Researcher: The target is a carrier domain-containing protein from Bacteroidota, with this sequence: MEIEIFKAEMAELLEVDSVELTDELSSFECWDSLTILSIIALAGEKYNVTLSAAEINKSHTVGGLKELIKSKMS

The starting design is an 89-residue minibinder: SEVVEMIEELISVMEEILEKLRSGEPIDRRDERRLRRAARVLKFLSGREPWEIYKKEDGNVAIRAGERYRGIRTVEELIRYLKELLREQ

Where do they meet?

Modeller: Every structure and binding outcome we discuss is a computational prediction, with nothing measured. The site centres on the target helix running from S33 to E45, which exposes nonpolar L34, L37 and I40 alongside small S38, A41 and G44. Acidic E15 lies in a nearby target loop.

From the binder's first helix, M6 rests against target L37, I40 and A41, while E9 meets target S33, L34 and L37. From the second, R33, R36 and R37 gather around target E15, and F44 covers target A41, G44 and E45.

Researcher: Before I put R40V/V41I on the order sheet, does it hurt binding?

Modeller: No, it is predicted to help greatly. Both positions are in the binder's second helix. R40 only grazes target E12, L13 and S38, whereas valine settles against S38. Isoleucine at 41 turns glancing contacts into steady packing with target L37, S38 and A41. A closer fit probably explains the gain, though this pair alone cannot apportion the credit. The mutant becomes the parent, our reference for comparison.

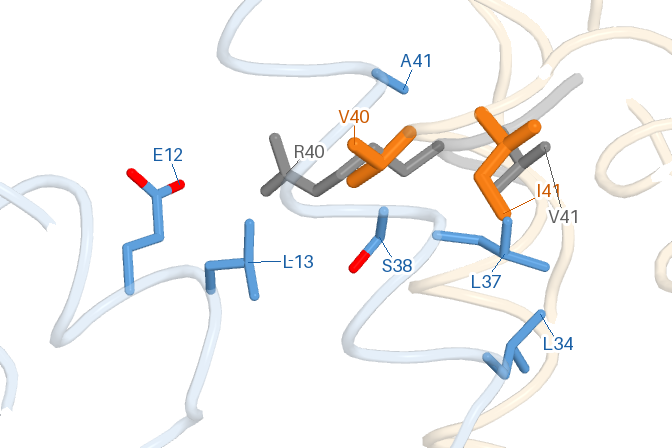
R40V/V41I is shown with old side chains in gray, new ones in orange, and target E12, L13, L34, L37, S38 and A41 in blue. These views use one predicted model apiece and draw its polar contacts as dashes; the text follows the consensus of the predictions, so the two can differ.

Researcher: Tell me whether the R34K mutant gains or loses affinity.

Modeller: Neither; predicted affinity is about the same. Binder R34, in the second helix, lies against target L34, and lysine keeps that contact. Both offer a long, flexible chain with a positive tip, which may make them interchangeable here. The parent stays.

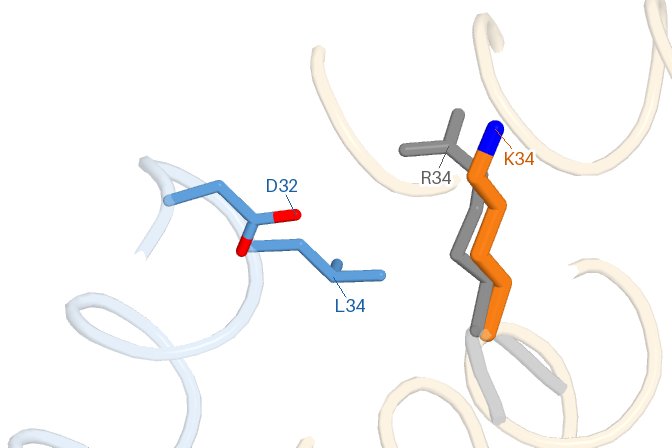
R34K is shown beside target D32 and L34.

Researcher: How would you describe the impact of E2S on binding?

Modeller: Negligible, going by the prediction. E2, at the start of the binder's first helix, leans on target I40, while the shorter serine only brushes target I40 and L51. That contact seems to contribute little, and the parent keeps E2.

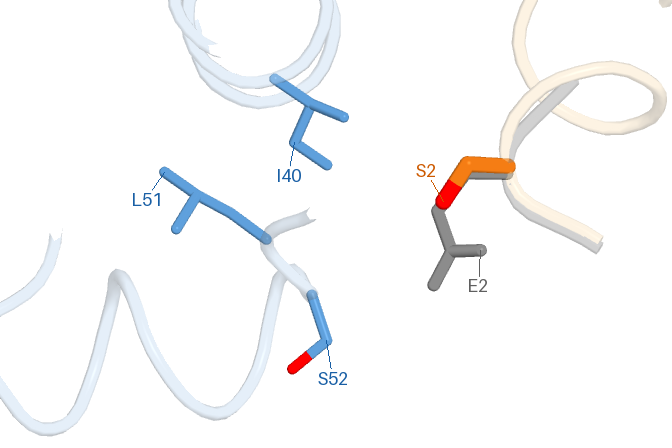
E2S is shown near target I40, L51 and S52.

Researcher: Does R48G render the binder less effective?

Modeller: No, it is predicted to bind more effectively. R48, in a binder loop, forms a salt bridge with target E45 and a hydrogen bond to its backbone, whereas glycine hardly reaches it. Losing those contacts doesn't explain a gain, though glycine may let the loop take an easier shape. R48G joins the parent.

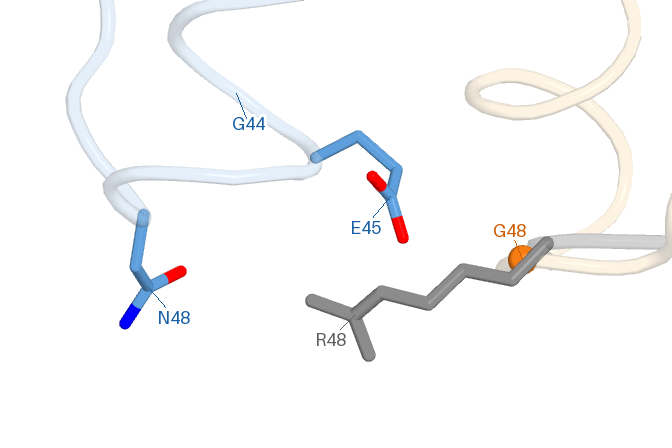
R48G is shown with target G44, E45 and N48.

Researcher: We are deciding which designs to keep, so should I41L bind worse than the parent?

Modeller: Yes, it is expected to bind far worse. Leucine still meets target L37 and S38 but misses A41, and binder R37 loses its contact with target S38. Leucine is the same size as isoleucine but branches farther from the backbone, so shape appears to matter here. I41 stays.

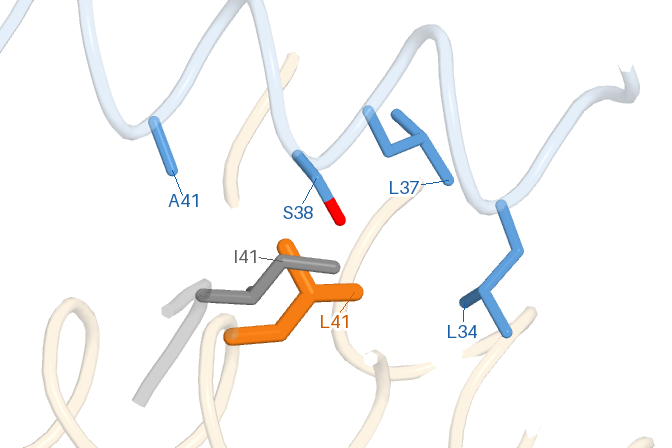
I41L is shown against target L34, L37, S38 and A41.

Researcher: Before I order R34L, does it hurt binding?

Modeller: Yes, predicted binding suffers. Leucine touches target L34 as arginine does, so the contacts offer no clear cause. Since lysine is tolerated, a positive charge near target D32 may be useful, but that is an inference. The parent retains R34.

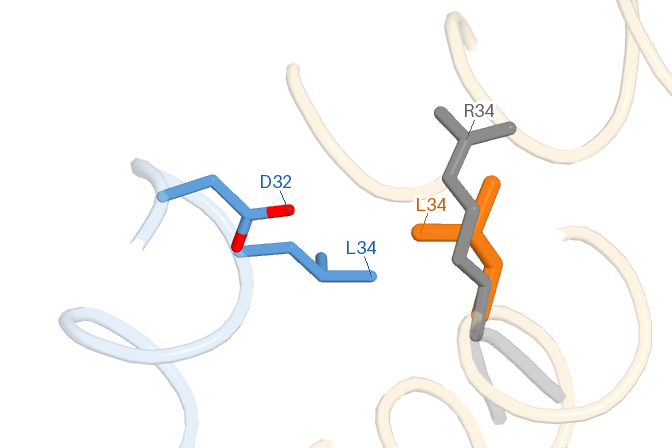
R34L is shown beside target D32 and L34.

Researcher: Does the E2D/E9D mutant gain or lose affinity?

Modeller: It loses a great deal of predicted affinity. Both first-helix side chains keep their charge but become shorter. D2 no longer holds against target I40, and D9 keeps target L37 but loses L34. Binder K43 also loses a salt bridge to target E45. The tolerance of E2S casts suspicion on the shorter reach at position 9, although neither mutation is isolated. Both glutamates stay.

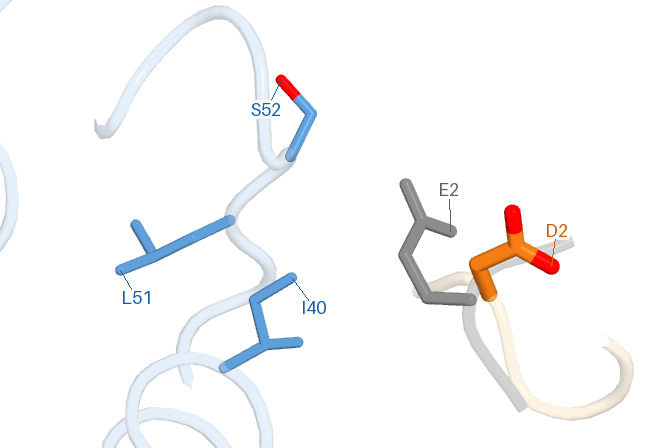
E2D is shown near target I40, L51 and S52.

Researcher: What is the impact of V40R, which restores the starting residue?

Modeller: Negative, according to the prediction. Arginine keeps valine's contact with target S38 and also reaches target L13, but neighbouring binder I41 comes away from target A41. The long, charged chain may hinder close seating of the helices. This suggests that valine earns its own share of the R40V/V41I gain, and it stays.

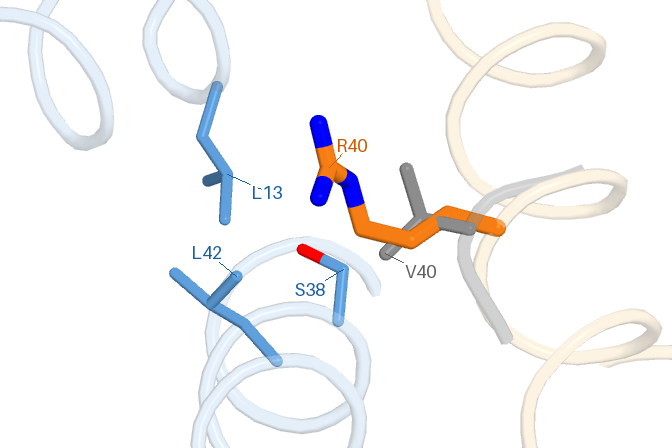
V40R is shown with target L13, S38 and L42.

Researcher: Does F44P make the binder less effective?

Modeller: Yes, modelled binding is far weaker. The F44 ring spreads across target A41, G44 and E45, where small residues leave room for a flat group. Proline reaches only A41, and binder M6 loses target L37. Proline may also distort the second helix, since it cannot donate a backbone hydrogen bond. The parent is unchanged.

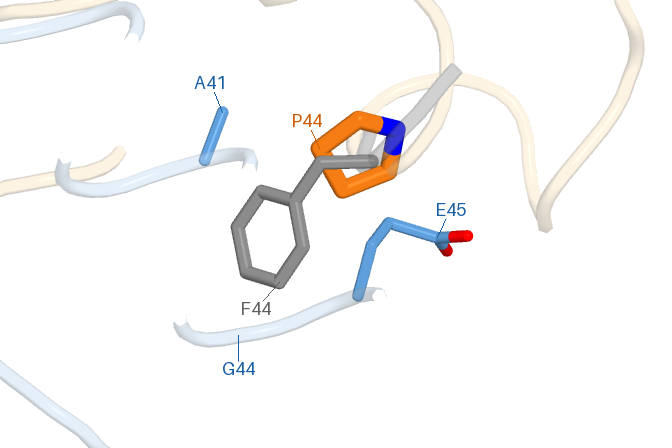
F44P is shown against target A41, G44 and E45.

Researcher: Should we expect E9F/F44Q to bind worse than the parent?

Modeller: Yes, far worse by prediction. In the parent, E9 lies along target L34 and L37, and F44 covers the patch around target G44. The mutant cannot be placed reliably on the target, so I can't describe its contacts or divide the blame. Neither mutation is carried forward.

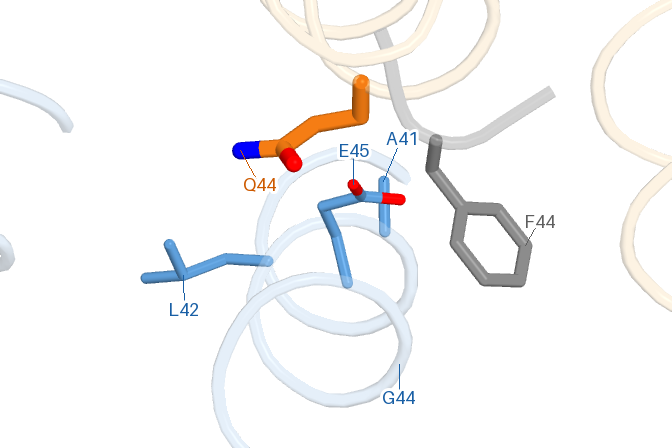
F44Q is shown with target A41, L42, G44 and E45.

Researcher: Before R36T goes on the order sheet, does it hurt binding?

Modeller: Yes, predicted binding suffers badly. R36, in the binder's second helix, forms a salt bridge with target E15. Short, neutral threonine makes no lasting target contact, and binder V40 also slips off target S38. The charge pair plausibly anchors this side of the interface, so R36 stays.

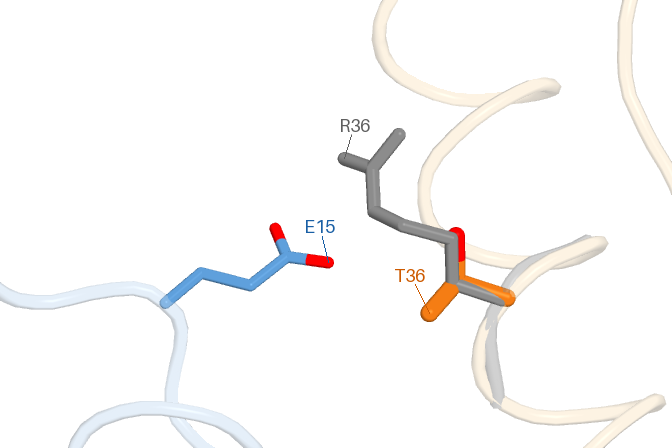
R36T is shown with target E15.

Researcher: Tell me whether F44N gains or loses affinity.

Modeller: Its computed affinity falls sharply. Asparagine touches target A41 but leaves G44 and E45 uncovered, and binder I41 loses target A41. A small polar amide seems a poor substitute for the ring, which suggests that proline's trouble goes beyond backbone distortion. F44 remains.

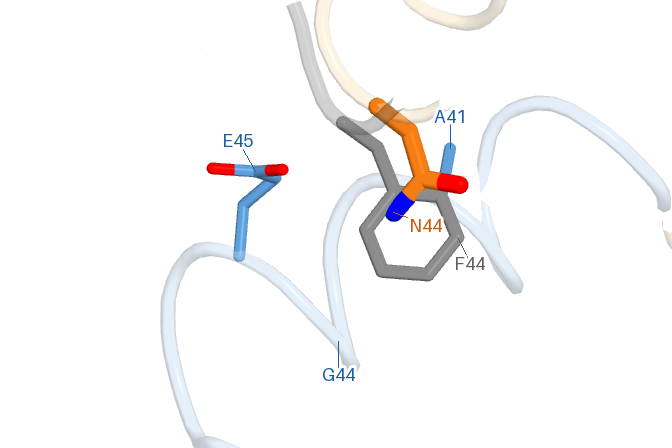
F44N is shown beside target A41, G44 and E45.

Researcher: How would you describe the impact of M6I?

Modeller: Strongly negative, as modelled. Methionine stretches from the binder's first helix across target L37, I40 and A41. Isoleucine misses I40, and binder R37 and V40 both lose target S38. The shorter, branched chain probably cannot follow the same surface, despite being nonpolar. The parent keeps M6.

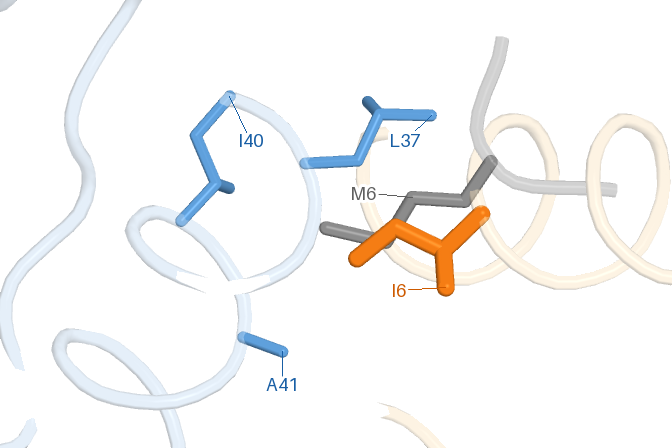
M6I is shown against target L37, I40 and A41.

Researcher: Does M6F render the binder less effective?

Modeller: Yes, it is predicted to bind much less effectively. Phenylalanine meets target L37 and I40 but misses A41, which binder I41 loses too. Taken with M6I, this suggests that methionine's flexible, unbranched chain fits where stiffer shapes do not. M6 stays.

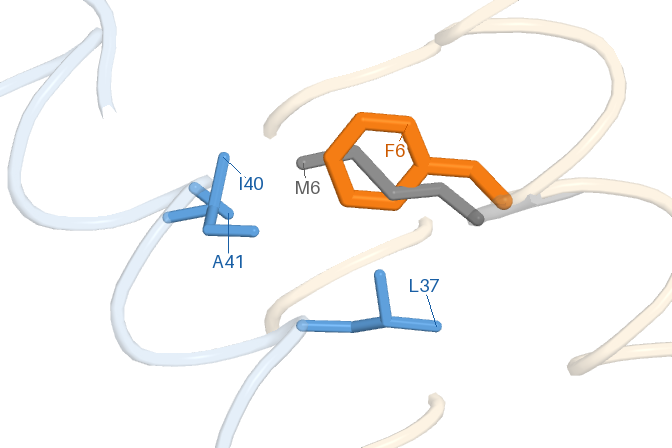
M6F is shown against target L37, I40 and A41.

Researcher: Should I41V, a return to the starting residue, bind worse than the parent?

Modeller: Yes, it is expected to bind far worse. Valine keeps target L37 and S38 but falls short of A41, and binder V13 loses target L34. Isoleucine's extra carbon therefore appears valuable in its own right. Valine and leucine both miss target A41, which points to reach in a particular direction. I41 is retained.

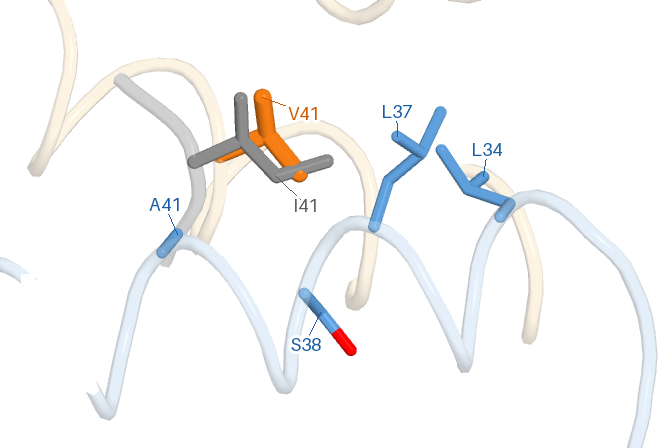
I41V is shown with target L34, L37, S38 and A41.

Researcher: Before I order F44L, does it hurt binding?

Modeller: Yes, predicted binding suffers greatly. Leucine keeps target A41 and G44 but stops short of E45. On the binder's first helix, M6 also loses target L37 and A41, and E2 loses target I40. The ring may therefore help seat both helices in a way that even a sizeable nonpolar substitute cannot. The parent keeps F44.

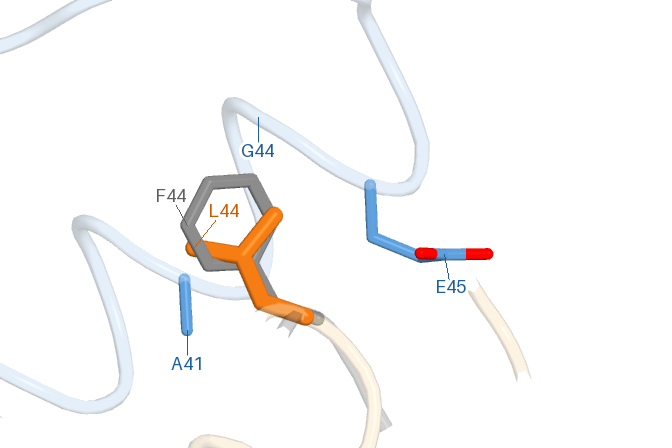
F44L is shown against target A41, G44 and E45.

Researcher: Does R33Y gain or lose affinity?

Modeller: Neither; predicted affinity is essentially unchanged. R33, in the binder's second helix, rests against target E15 and C30. Tyrosine keeps both and adds a hydrogen bond to target T35, while binder R37 loses its own bond to T35. The exchange may simply cancel out, and the parent stays as it is.

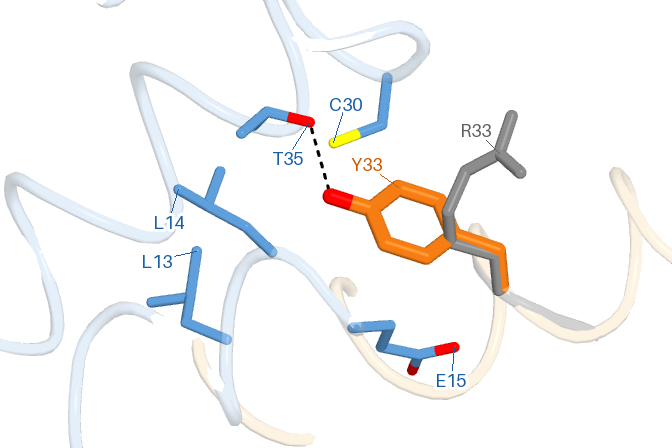
R33Y is shown among target L13, L14, E15, C30 and T35.

Researcher: What is the impact of R33G on binding?

Modeller: Positive, according to the prediction. Glycine gives up target C30 and only skims target E15, while binder E9 now nestles against target S33 and hydrogen-bonds to it. That bond also appears in mutants that fare worse, so it is not a sufficient explanation. Removing a bulky side chain may let the binder settle better. R33G joins the parent.

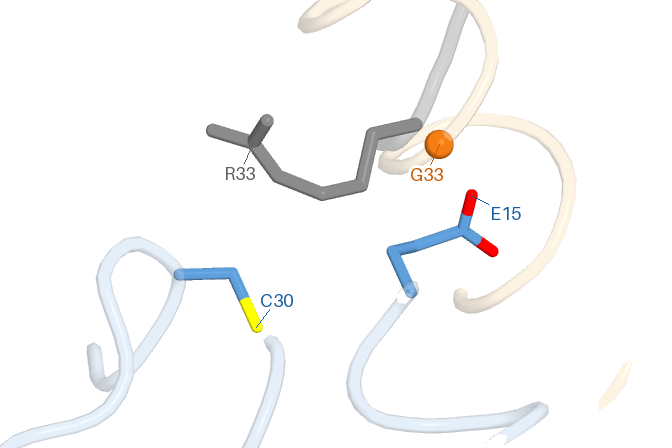
R33G is shown near target E15 and C30.

Researcher: Does F44V render the binder less effective?

Modeller: Yes, it is predicted to bind far less effectively. Valine contacts target A41 but cannot reach G44 or E45, and binder I41 loses target A41. Being nonpolar is apparently not enough without the ring's breadth. F44 stays.

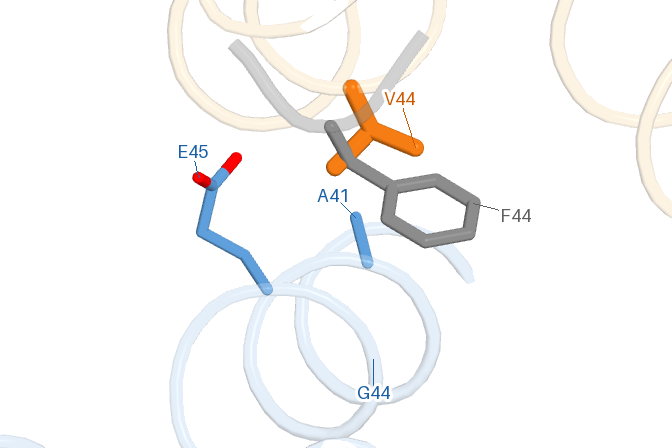
F44V is shown beside target A41, G44 and E45.

Researcher: Which design comes out best overall?

Modeller: The R33G/R40V/V41I/R48G mutant is predicted to bind far better than the start, and its interface is modelled with confidence. Its sequence is: SEVVEMIEELISVMEEILEKLRSGEPIDRRDEGRLRRAAVILKFLSGGEPWEIYKKEDGNVAIRAGERYRGIRTVEELIRYLKELLREQ

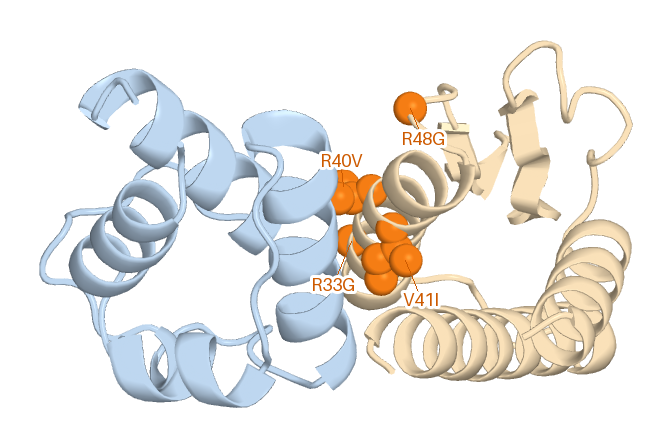
The final complex is shown with the target in pale blue, the binder in pale orange, and side chains that differ from the start as orange spheres.

Researcher: What does this target want from a binder?

Modeller: The predictions favor closely fitted nonpolar side chains along the target helix: flexible methionine at binder position 6, compact valine at 40, isoleucine at 41 reaching target A41, and phenylalanine at 44 lying over target G44. Around them, they favor binder R36 paired with target E15, a long positive residue at 34, and probably glutamate at 9. Glycine is favored over arginine at binder positions 33 and 48, despite making less contact. The predictions argue against removing the R36 salt bridge, returning arginine to 40, or reshaping 6, 41 or 44, even with other nonpolar residues.